A tryptophan set in one strand of a maize (Zea mays) dirigent protein marked the site studied here, among aliphatic side chains and loops bearing a tyrosine and a glutamate. The binder was a nanobody, altered in successive trials that were each made from, and compared with, the best design so far, called the current lead. All structures and effects on binding described here were computed, and none was measured.

Target sequence, possibly a single domain: MAFYYAIALLGMLAVFSSGGNALDDNMLKTTVYIQQLPYQNQRGVAEGTAVISWYIKDGPGASANTIGHAEGLVILTDIARSSWLITTDLVFDGGSLAGSSLQVMGQHESSGQWSIMGGTGQFTMARGVIEYKTIQQDSSSRTFEICIYAYYTPMNGWKAGLALGDTGSKP

Starting nanobody: QVQLVESGGGLVQPGGRLRLSCAASGFEFSRLVMQWYRQSPGTERELVAAIGPSGRRTDYGDSVKGRFTISRDNAKTTVYLEMNSLKPEDTATYYCSATYAGWTYWGRGTQVTVSS

A model of the two together, with the target as the first chain:
Amino acid sequence: MAFYYAIALLGMLAVFSSGGNALDDNMLKTTVYIQQLPYQNQRGVAEGTAVISWYIKDGPGASANTIGHAEGLVILTDIARSSWLITTDLVFDGGSLAGSSLQVMGQHESSGQWSIMGGTGQFTMARGVIEYKTIQQDSSSRTFEICIYAYYTPMNGWKAGLALGDTGSKP
Amino acid sequence: QVQLVESGGGLVQPGGRLRLSCAASGFEFSRLVMQWYRQSPGTERELVAAIGPSGRRTDYGDSVKGRFTISRDNAKTTVYLEMNSLKPEDTATYYCSATYAGWTYWGRGTQVTVSS
């Protein structure tokens, strides 16, 4: 029987249940929509690279509000597999989120997942995953449904720690 | 909207040759990755050849290396597949494909039959 597993498991549970010096994380689970626009701002862009500036919308329809924009690159990595890497900022425009961003990377296909690699503004220390899928496409645009699953810790939630070069004399 | 129209298919004897063309419209052709796929009944589509936007890079399926050549003419917005030393195993519907930054478009296909 796994007696040492039971002891290690109890230690893990005690750490999580204590809630001591752990970071205070906010959770975000939400759905937004990215309107992919081809052909914009491509003059002088290197072969196999697309510069993107797409709208983030609060709904899938034409009357939906723009709540931010996705800015970044989509880069051809393999012509045989038609592999394209996306790296983009999701920048939000409104309210308490104004100017906050999520940094995102992954494969750009009709559907899949992107990793949340970081964040700025209200999304400091963001990490998580995006599930995306194409819900409509026409000759001039494609709309992705974007389900965001993230944890983040705003700057005002940071606790004091070791300074750079400090040996850590906490009592 | 991107439209892809294949042509040049037909019946040919083993050892023969054919040239397939795919005319593209509705997008800046020089930014597209172009591919040829083929599919026989009861099988999945398989990559035959791929060519990068400028035409500098190409890739081929193992079964066609040395026999098939992909090329493109960006001024005519057309991609070609030169098929030599054709075998009965090359019998399939051949599809042109275009991709750009996560967009993929397919043609309707053209039939190639290699038979005595």

Residues were numbered sequentially along each chain, without an antibody numbering scheme. In the starting model, the binder's CDR3 lay against target P38, A50, V74 and the tryptophan, W84, and reached the segment from S140 to R142. CDR1 met target Y39, Q42, L76 and I79, while CDR2 met target E47 and I79.

Trial 1 combined L to Y at position 32, in CDR1, with A to L at position 101, in CDR3, and predicted binding was improved. Binder L32 had lacked a steady contact, whereas Y32 packed against target Y39 and hydrogen-bonded to it. L101 retained the alanine's contacts with target Q36, V74 and W84, and added packing on target A50 and a backbone hydrogen bond to target R142. Binder E28 also reached target Y39, and binder Y100 engaged target P38. The trial could not apportion the gain, and both mutations were carried forward.

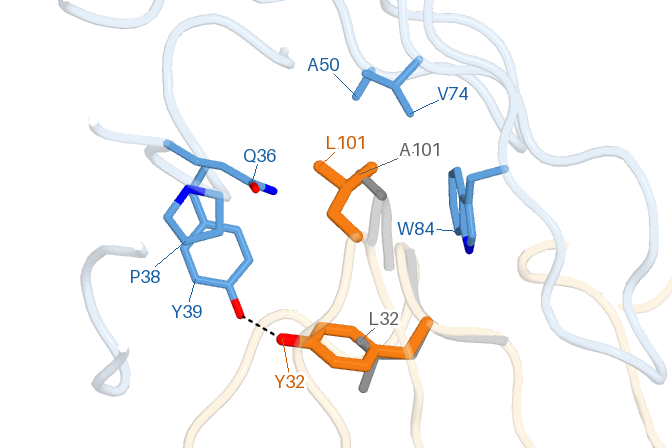
L to Y at position 32 and A to L at position 101 near target P38, Y39, V74 and W84, with old side chains gray, new ones orange and target residues blue. Here and below, any dashes link polar atoms that lie close in one sampled model; the text counts only contacts that most of the models share.

In trial 2, G to A at position 102 was predicted to stabilize the complex. In the current lead, this CDR3 glycine had only grazed target Q137 and R142. The alanine packed against target E109 and made a backbone hydrogen bond to R142. Its methyl group probably supplied a little contact surface while restraining a flexible loop. A102 was kept.

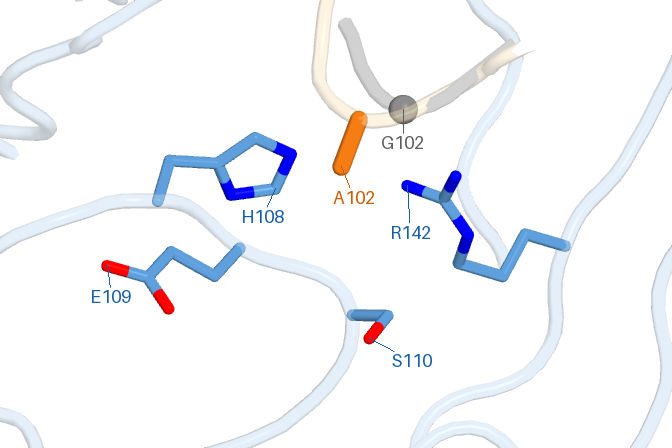
G to A at position 102, with target H108, E109, S110 and R142.

Trial 3 introduced V to L at position 33, in CDR1, leaving predicted binding essentially unchanged. Like valine, leucine rested on target L76 and I79, and it also reached target S82. Binder CDR3 gained contacts with target Q36, W84 and H108, but binder Y32 lost its hold on target Y39 and binder T99 left S82. Gains and losses may have cancelled, and the valine stayed.

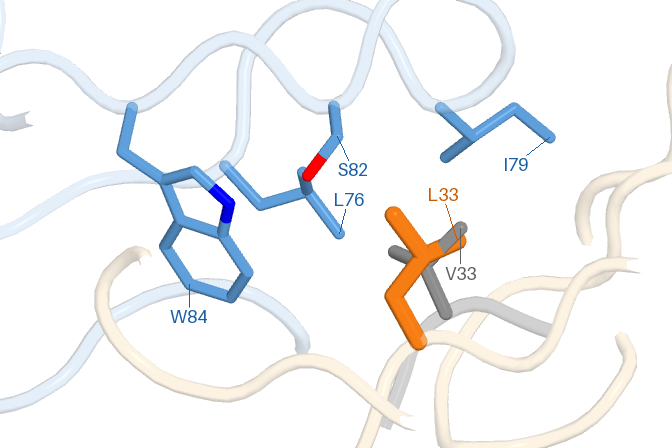
V to L at position 33, with target L76, I79, S82 and W84.

With V to I at position 33, in trial 4, predicted affinity fell. Isoleucine added target S82 and W84 to the valine's contacts, yet binder E28 and Y32 stopped packing on target Y39. Both larger side chains thus disturbed CDR1 at Y39, although the contacts did not settle why isoleucine fared worse than leucine. The mutation was dropped.

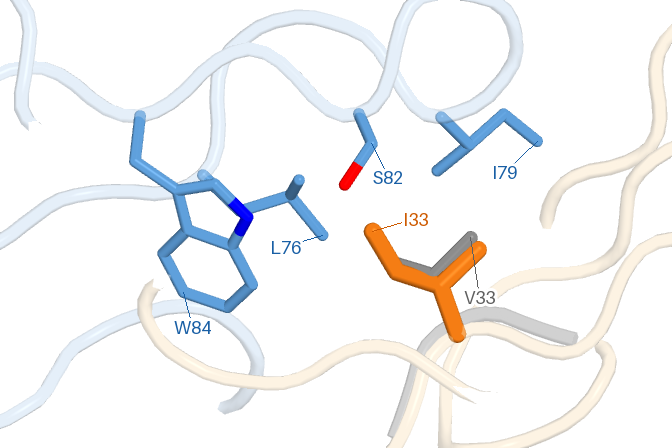
V to I at position 33, with target L76, I79, S82 and W84.

Trial 5, the reversion Y to L at position 32, came out far behind in the prediction. Leucine replaced neither the ring packing nor the hydrogen bond with target Y39. In CDR3, binder Y100 and L101 also lost target P38, and Y100 lost target W84. This isolated a contribution from Y32, which appeared to support the neighboring loop as well as its own contact, and the tyrosine was retained.

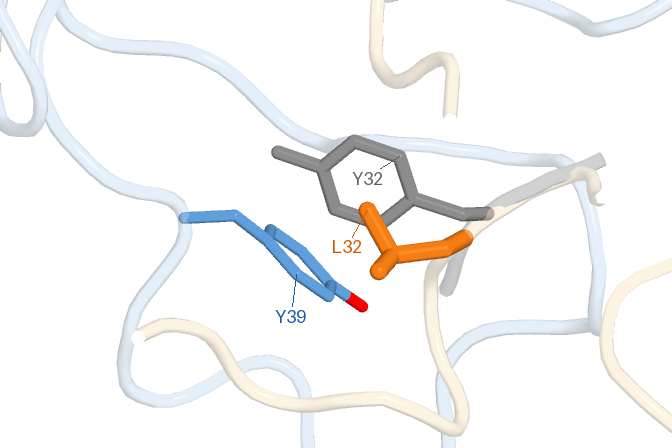
Y to L at position 32, with target Y39.

Trial 6 paired A to L at position 50 with P to A at position 53, both in CDR2, and was predicted to destabilize the complex severely. Binder A50 had touched target I79, and binder P53 had touched target E47 and L76. The variant could not be placed reliably on the target, so its contacts were unknown. Crowding by leucine or loss of proline's rigidity could have been responsible, and neither mutation was adopted.

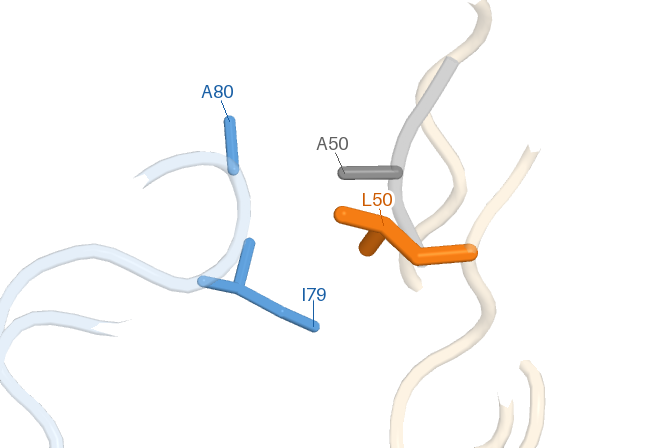
A to L at binder position 50, with target I79 and A80.

In trial 7, predicted affinity rose with S to G at position 54, in CDR2. The serine had hydrogen-bonded to target E47 through both side chain and backbone, and glycine preserved only the backbone bond. Binder P53 ceased to pack on E47, while binder L101 gained target W54. Glycine may have let the turn adopt a more favorable shape, outweighing the lost hydrogen bond. G54 joined the current lead.

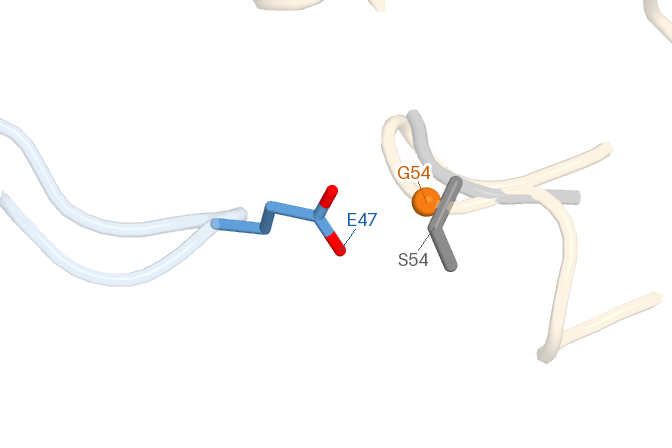
S to G at position 54, with target E47.

Trial 8 made Y to D at position 32 and Y to N at position 105, and predicted binding was greatly reduced. Binder D32 lost the tyrosine's contacts with target Y39, and N105, in CDR3, gave up only a marginal approach to target S139. Hydrogen bonds from binder R31 and Y100 to the target backbone also disappeared. Trial 5 made position 32 the likelier cause, but the mutations were not separated, and both were discarded.

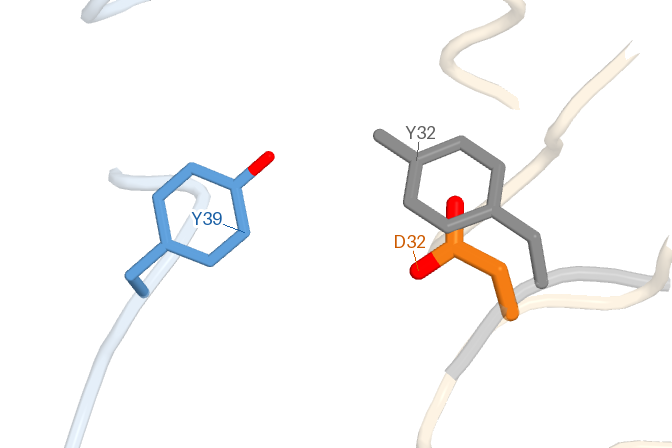
Y to D at position 32, with target Y39.

R to K at position 31, in trial 9, was predicted to weaken binding markedly. This CDR1 arginine had packed on target Y39 and Q42 and hydrogen-bonded to the Q42 backbone, whereas lysine merely brushed target Q40 and Q42. Binder Y32 and Y100 lost their packing on Y39 too. Because the charge was conserved, the flat guanidinium group and its several hydrogen-bond donors were probably what mattered. R31 remained.

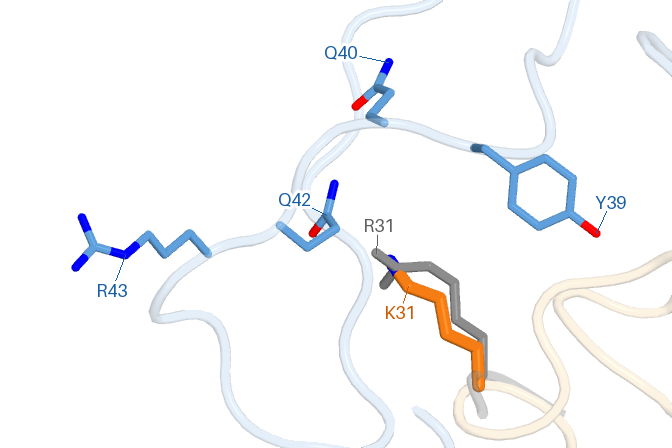
R to K at position 31, with target Y39, Q40, Q42 and R43.

Trial 10 tested Y to M at position 100, in CDR3, and predicted affinity fell steeply. The tyrosine had spanned target P38, Y39, A50 and W84 and hydrogen-bonded to the P38 backbone. Methionine held only W84, and binder E28 and Y32 came away from Y39. A flexible chain without a hydroxyl seemed unable to bridge these surfaces, and it was not kept.

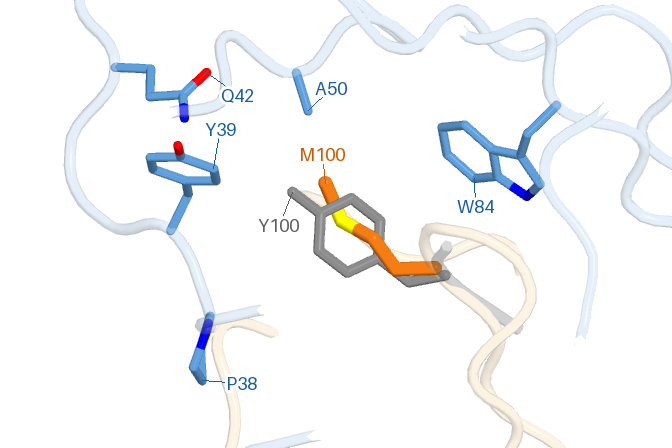
Y to M at position 100, with target P38, Y39, A50 and W84.

Trial 11 joined G to K at position 54 with R to M at position 57, both in CDR2, and came out well behind in the prediction. Binder K54 kept the backbone bond to target E47, packed against that residue and hydrogen-bonded to the backbone of target V45. Binder M57 touched target E47 and I79 but lacked the arginine's bond to the backbone of target T77. Elsewhere, contacts with target Q42, W54 and L76 were lost. Neither mutation could be blamed individually, and both were set aside.

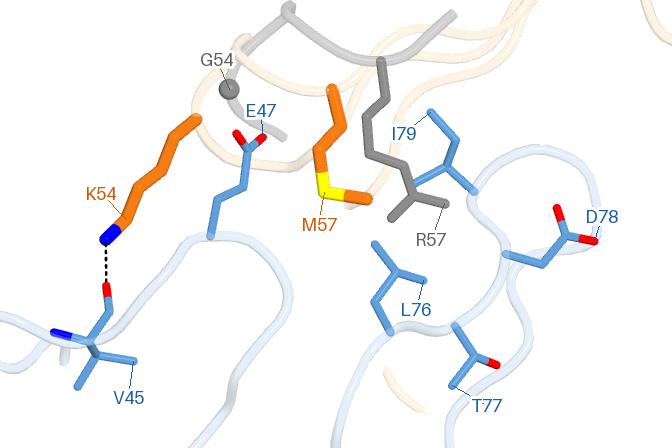
G to K at position 54 and R to M at position 57, with target V45, E47, T77 and I79.

In trial 12, P to K at position 53 was predicted to destabilize the complex strongly. The proline had rested on target L76, and the lysine variant yielded no dependable binding geometry. A long, charged side chain plausibly suited this hydrophobic contact poorly, and the loop also lost proline's constraint. The current lead stood.

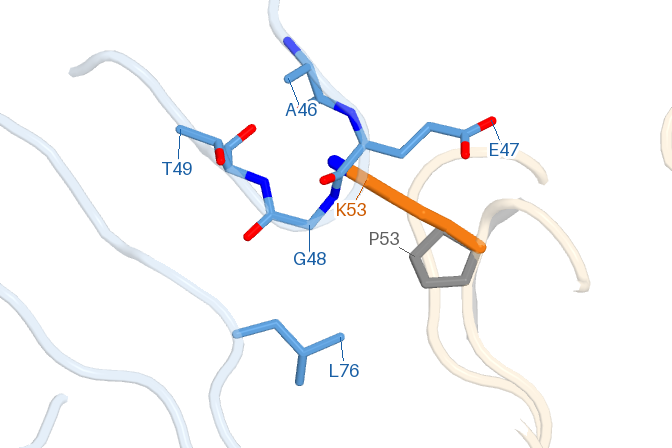
P to K at position 53, with the variant laid onto the earlier design's pose beside target E47, G48 and L76.

Trial 13, T to N at position 99, was predicted to strengthen binding. The CDR3 threonine had packed on target S82. Asparagine maintained that contact and added a hydrogen bond to target W84, while binder Q35 gained one to S82. The amide, reaching farther than threonine's hydroxyl, probably satisfied a polar group at the edge of the hydrophobic patch. N99 was carried forward.

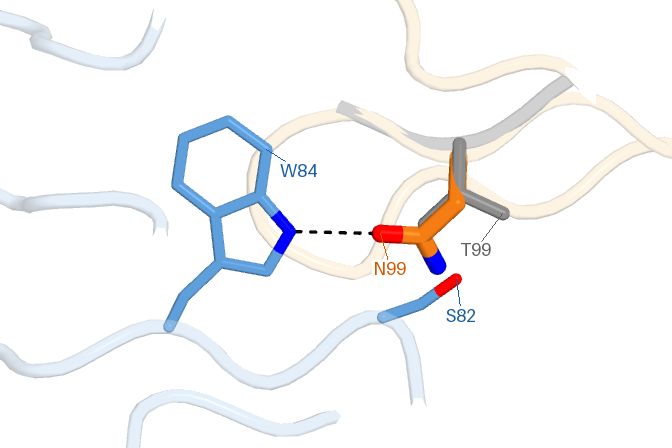
T to N at position 99, with target S82 and W84.

Predicted binding was reduced in trial 14 by Y to F at position 100. Phenylalanine still packed on target Y39 and W84 but lost both the packing and the hydrogen bond at target P38. Binder E28 and Y32 again left Y39, despite new contacts made by binder L101 and A102. The penalty was milder than for methionine in the earlier lead, suggesting that ring and hydroxyl each contributed. Y100 was retained.

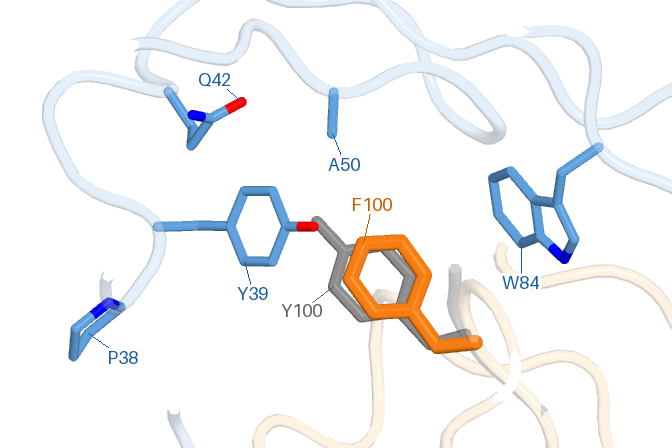
Y to F at position 100, with target P38, Y39, A50 and W84.

Trial 15 placed P to L at position 53, and predicted affinity dropped sharply. Leucine packed on target E47 instead of the proline's partner, target L76. Hydrophobicity alone therefore seemed insufficient, and proline's compact ring and fixed backbone were the likelier requirements, consistent with the other variants at this position. The proline stayed.

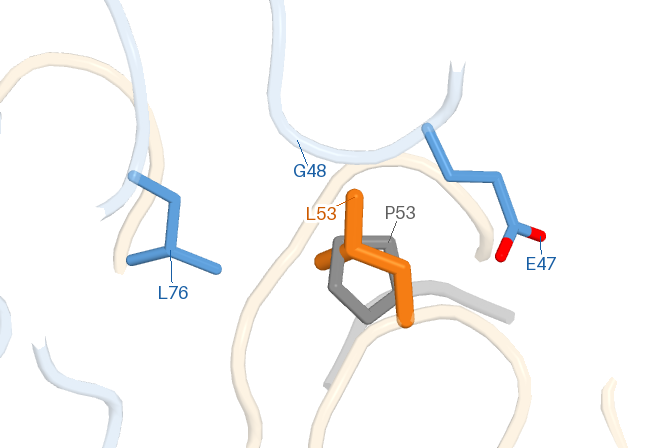
P to L at position 53, with target E47, G48 and L76.

In trial 16, G to N at position 26 made no appreciable difference to predicted binding. This CDR1 glycine had scarcely reached target S139, and asparagine formed no lasting contact. The position apparently lay outside the working interface, and the mutation was not taken up.

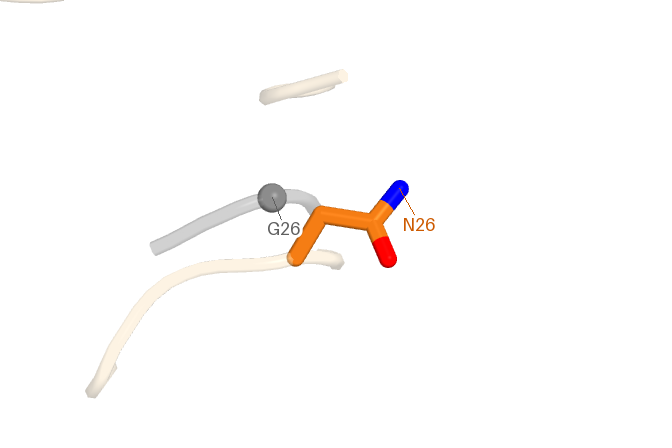
G to N at position 26, with no target residue close enough to be drawn.

T to R at position 58, in trial 17, came out about level in the prediction. Both side chains at this CDR2 position only skimmed target I79, so the added length and charge seemingly found no partner. The current lead was unaltered.

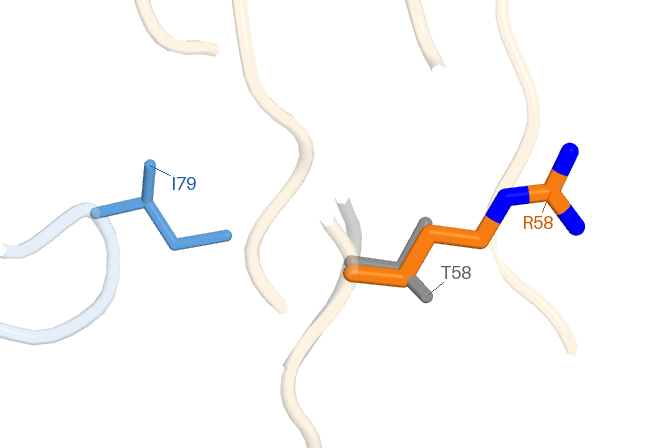
T to R at position 58, with target I79.

Trial 18 introduced G to R at position 54, which was predicted to weaken binding. Arginine kept the backbone bond to target E47 and packed against it, but binder R56 lost its salt bridge to that glutamate. Binder P53 again packed on E47, as it had with serine or lysine at position 54. A side chain here may have shifted the turn unfavorably, and glycine was retained.

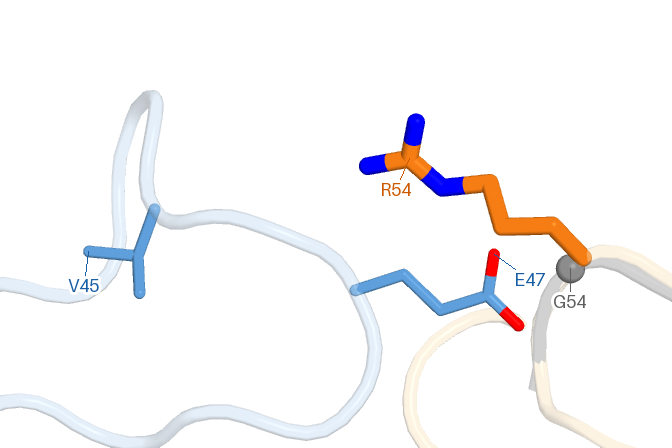
G to R at position 54, with target V45 and E47.

The best design overall was that of trial 13, carrying Y32, G54, N99, L101 and A102. It came out far ahead of the starting nanobody in the prediction, with a confidently modelled interface.

Final nanobody: QVQLVESGGGLVQPGGRLRLSCAASGFEFSRYVMQWYRQSPGTERELVAAIGPGGRRTDYGDSVKGRFTISRDNAKTTVYLEMNSLKPEDTATYYCSANYLAWTYWGRGTQVTVSS

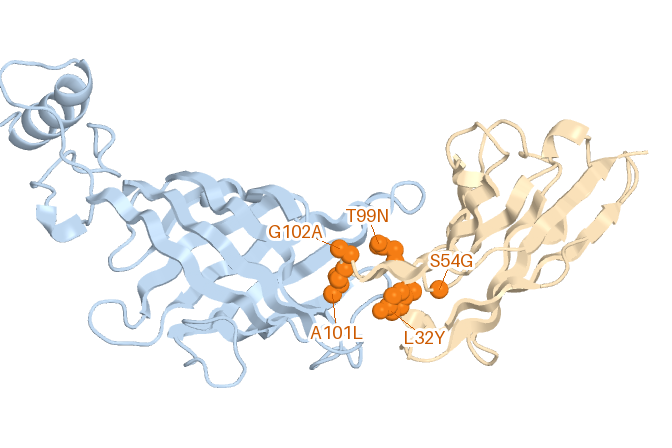
The whole final complex, with the target pale blue, the binder pale orange and side chains that differ from the start shown as orange spheres.

Taken together, the predictions favored a binder that enclosed target P38 and Y39 with arginine at position 31 and tyrosines at 32 and 100, flat side chains able both to pack and to hydrogen-bond. Around target W84, they favored an amide at 99 and a small methyl side chain at 102, beside target E109 and R142. Binder L101 covered the hydrophobic patch of target A50, W54, V74 and W84, although its benefit was never isolated, and the unvaried binder W103 lay along target Q137 to R142. Against target L76 and I79, compact residues were preferred, namely valine at 33 (with leucine tolerated) and proline at 53. Glycine was favored at 54, where its backbone and binder R56 together engaged target E47. The substitutions tried at 26 and 58 offered nothing. The predictions argued against lysine at 31, loss of either tyrosine, isoleucine at 33, replacement of P53 and long basic side chains at 54, and against added local contacts that came at the expense of the network around target Y39.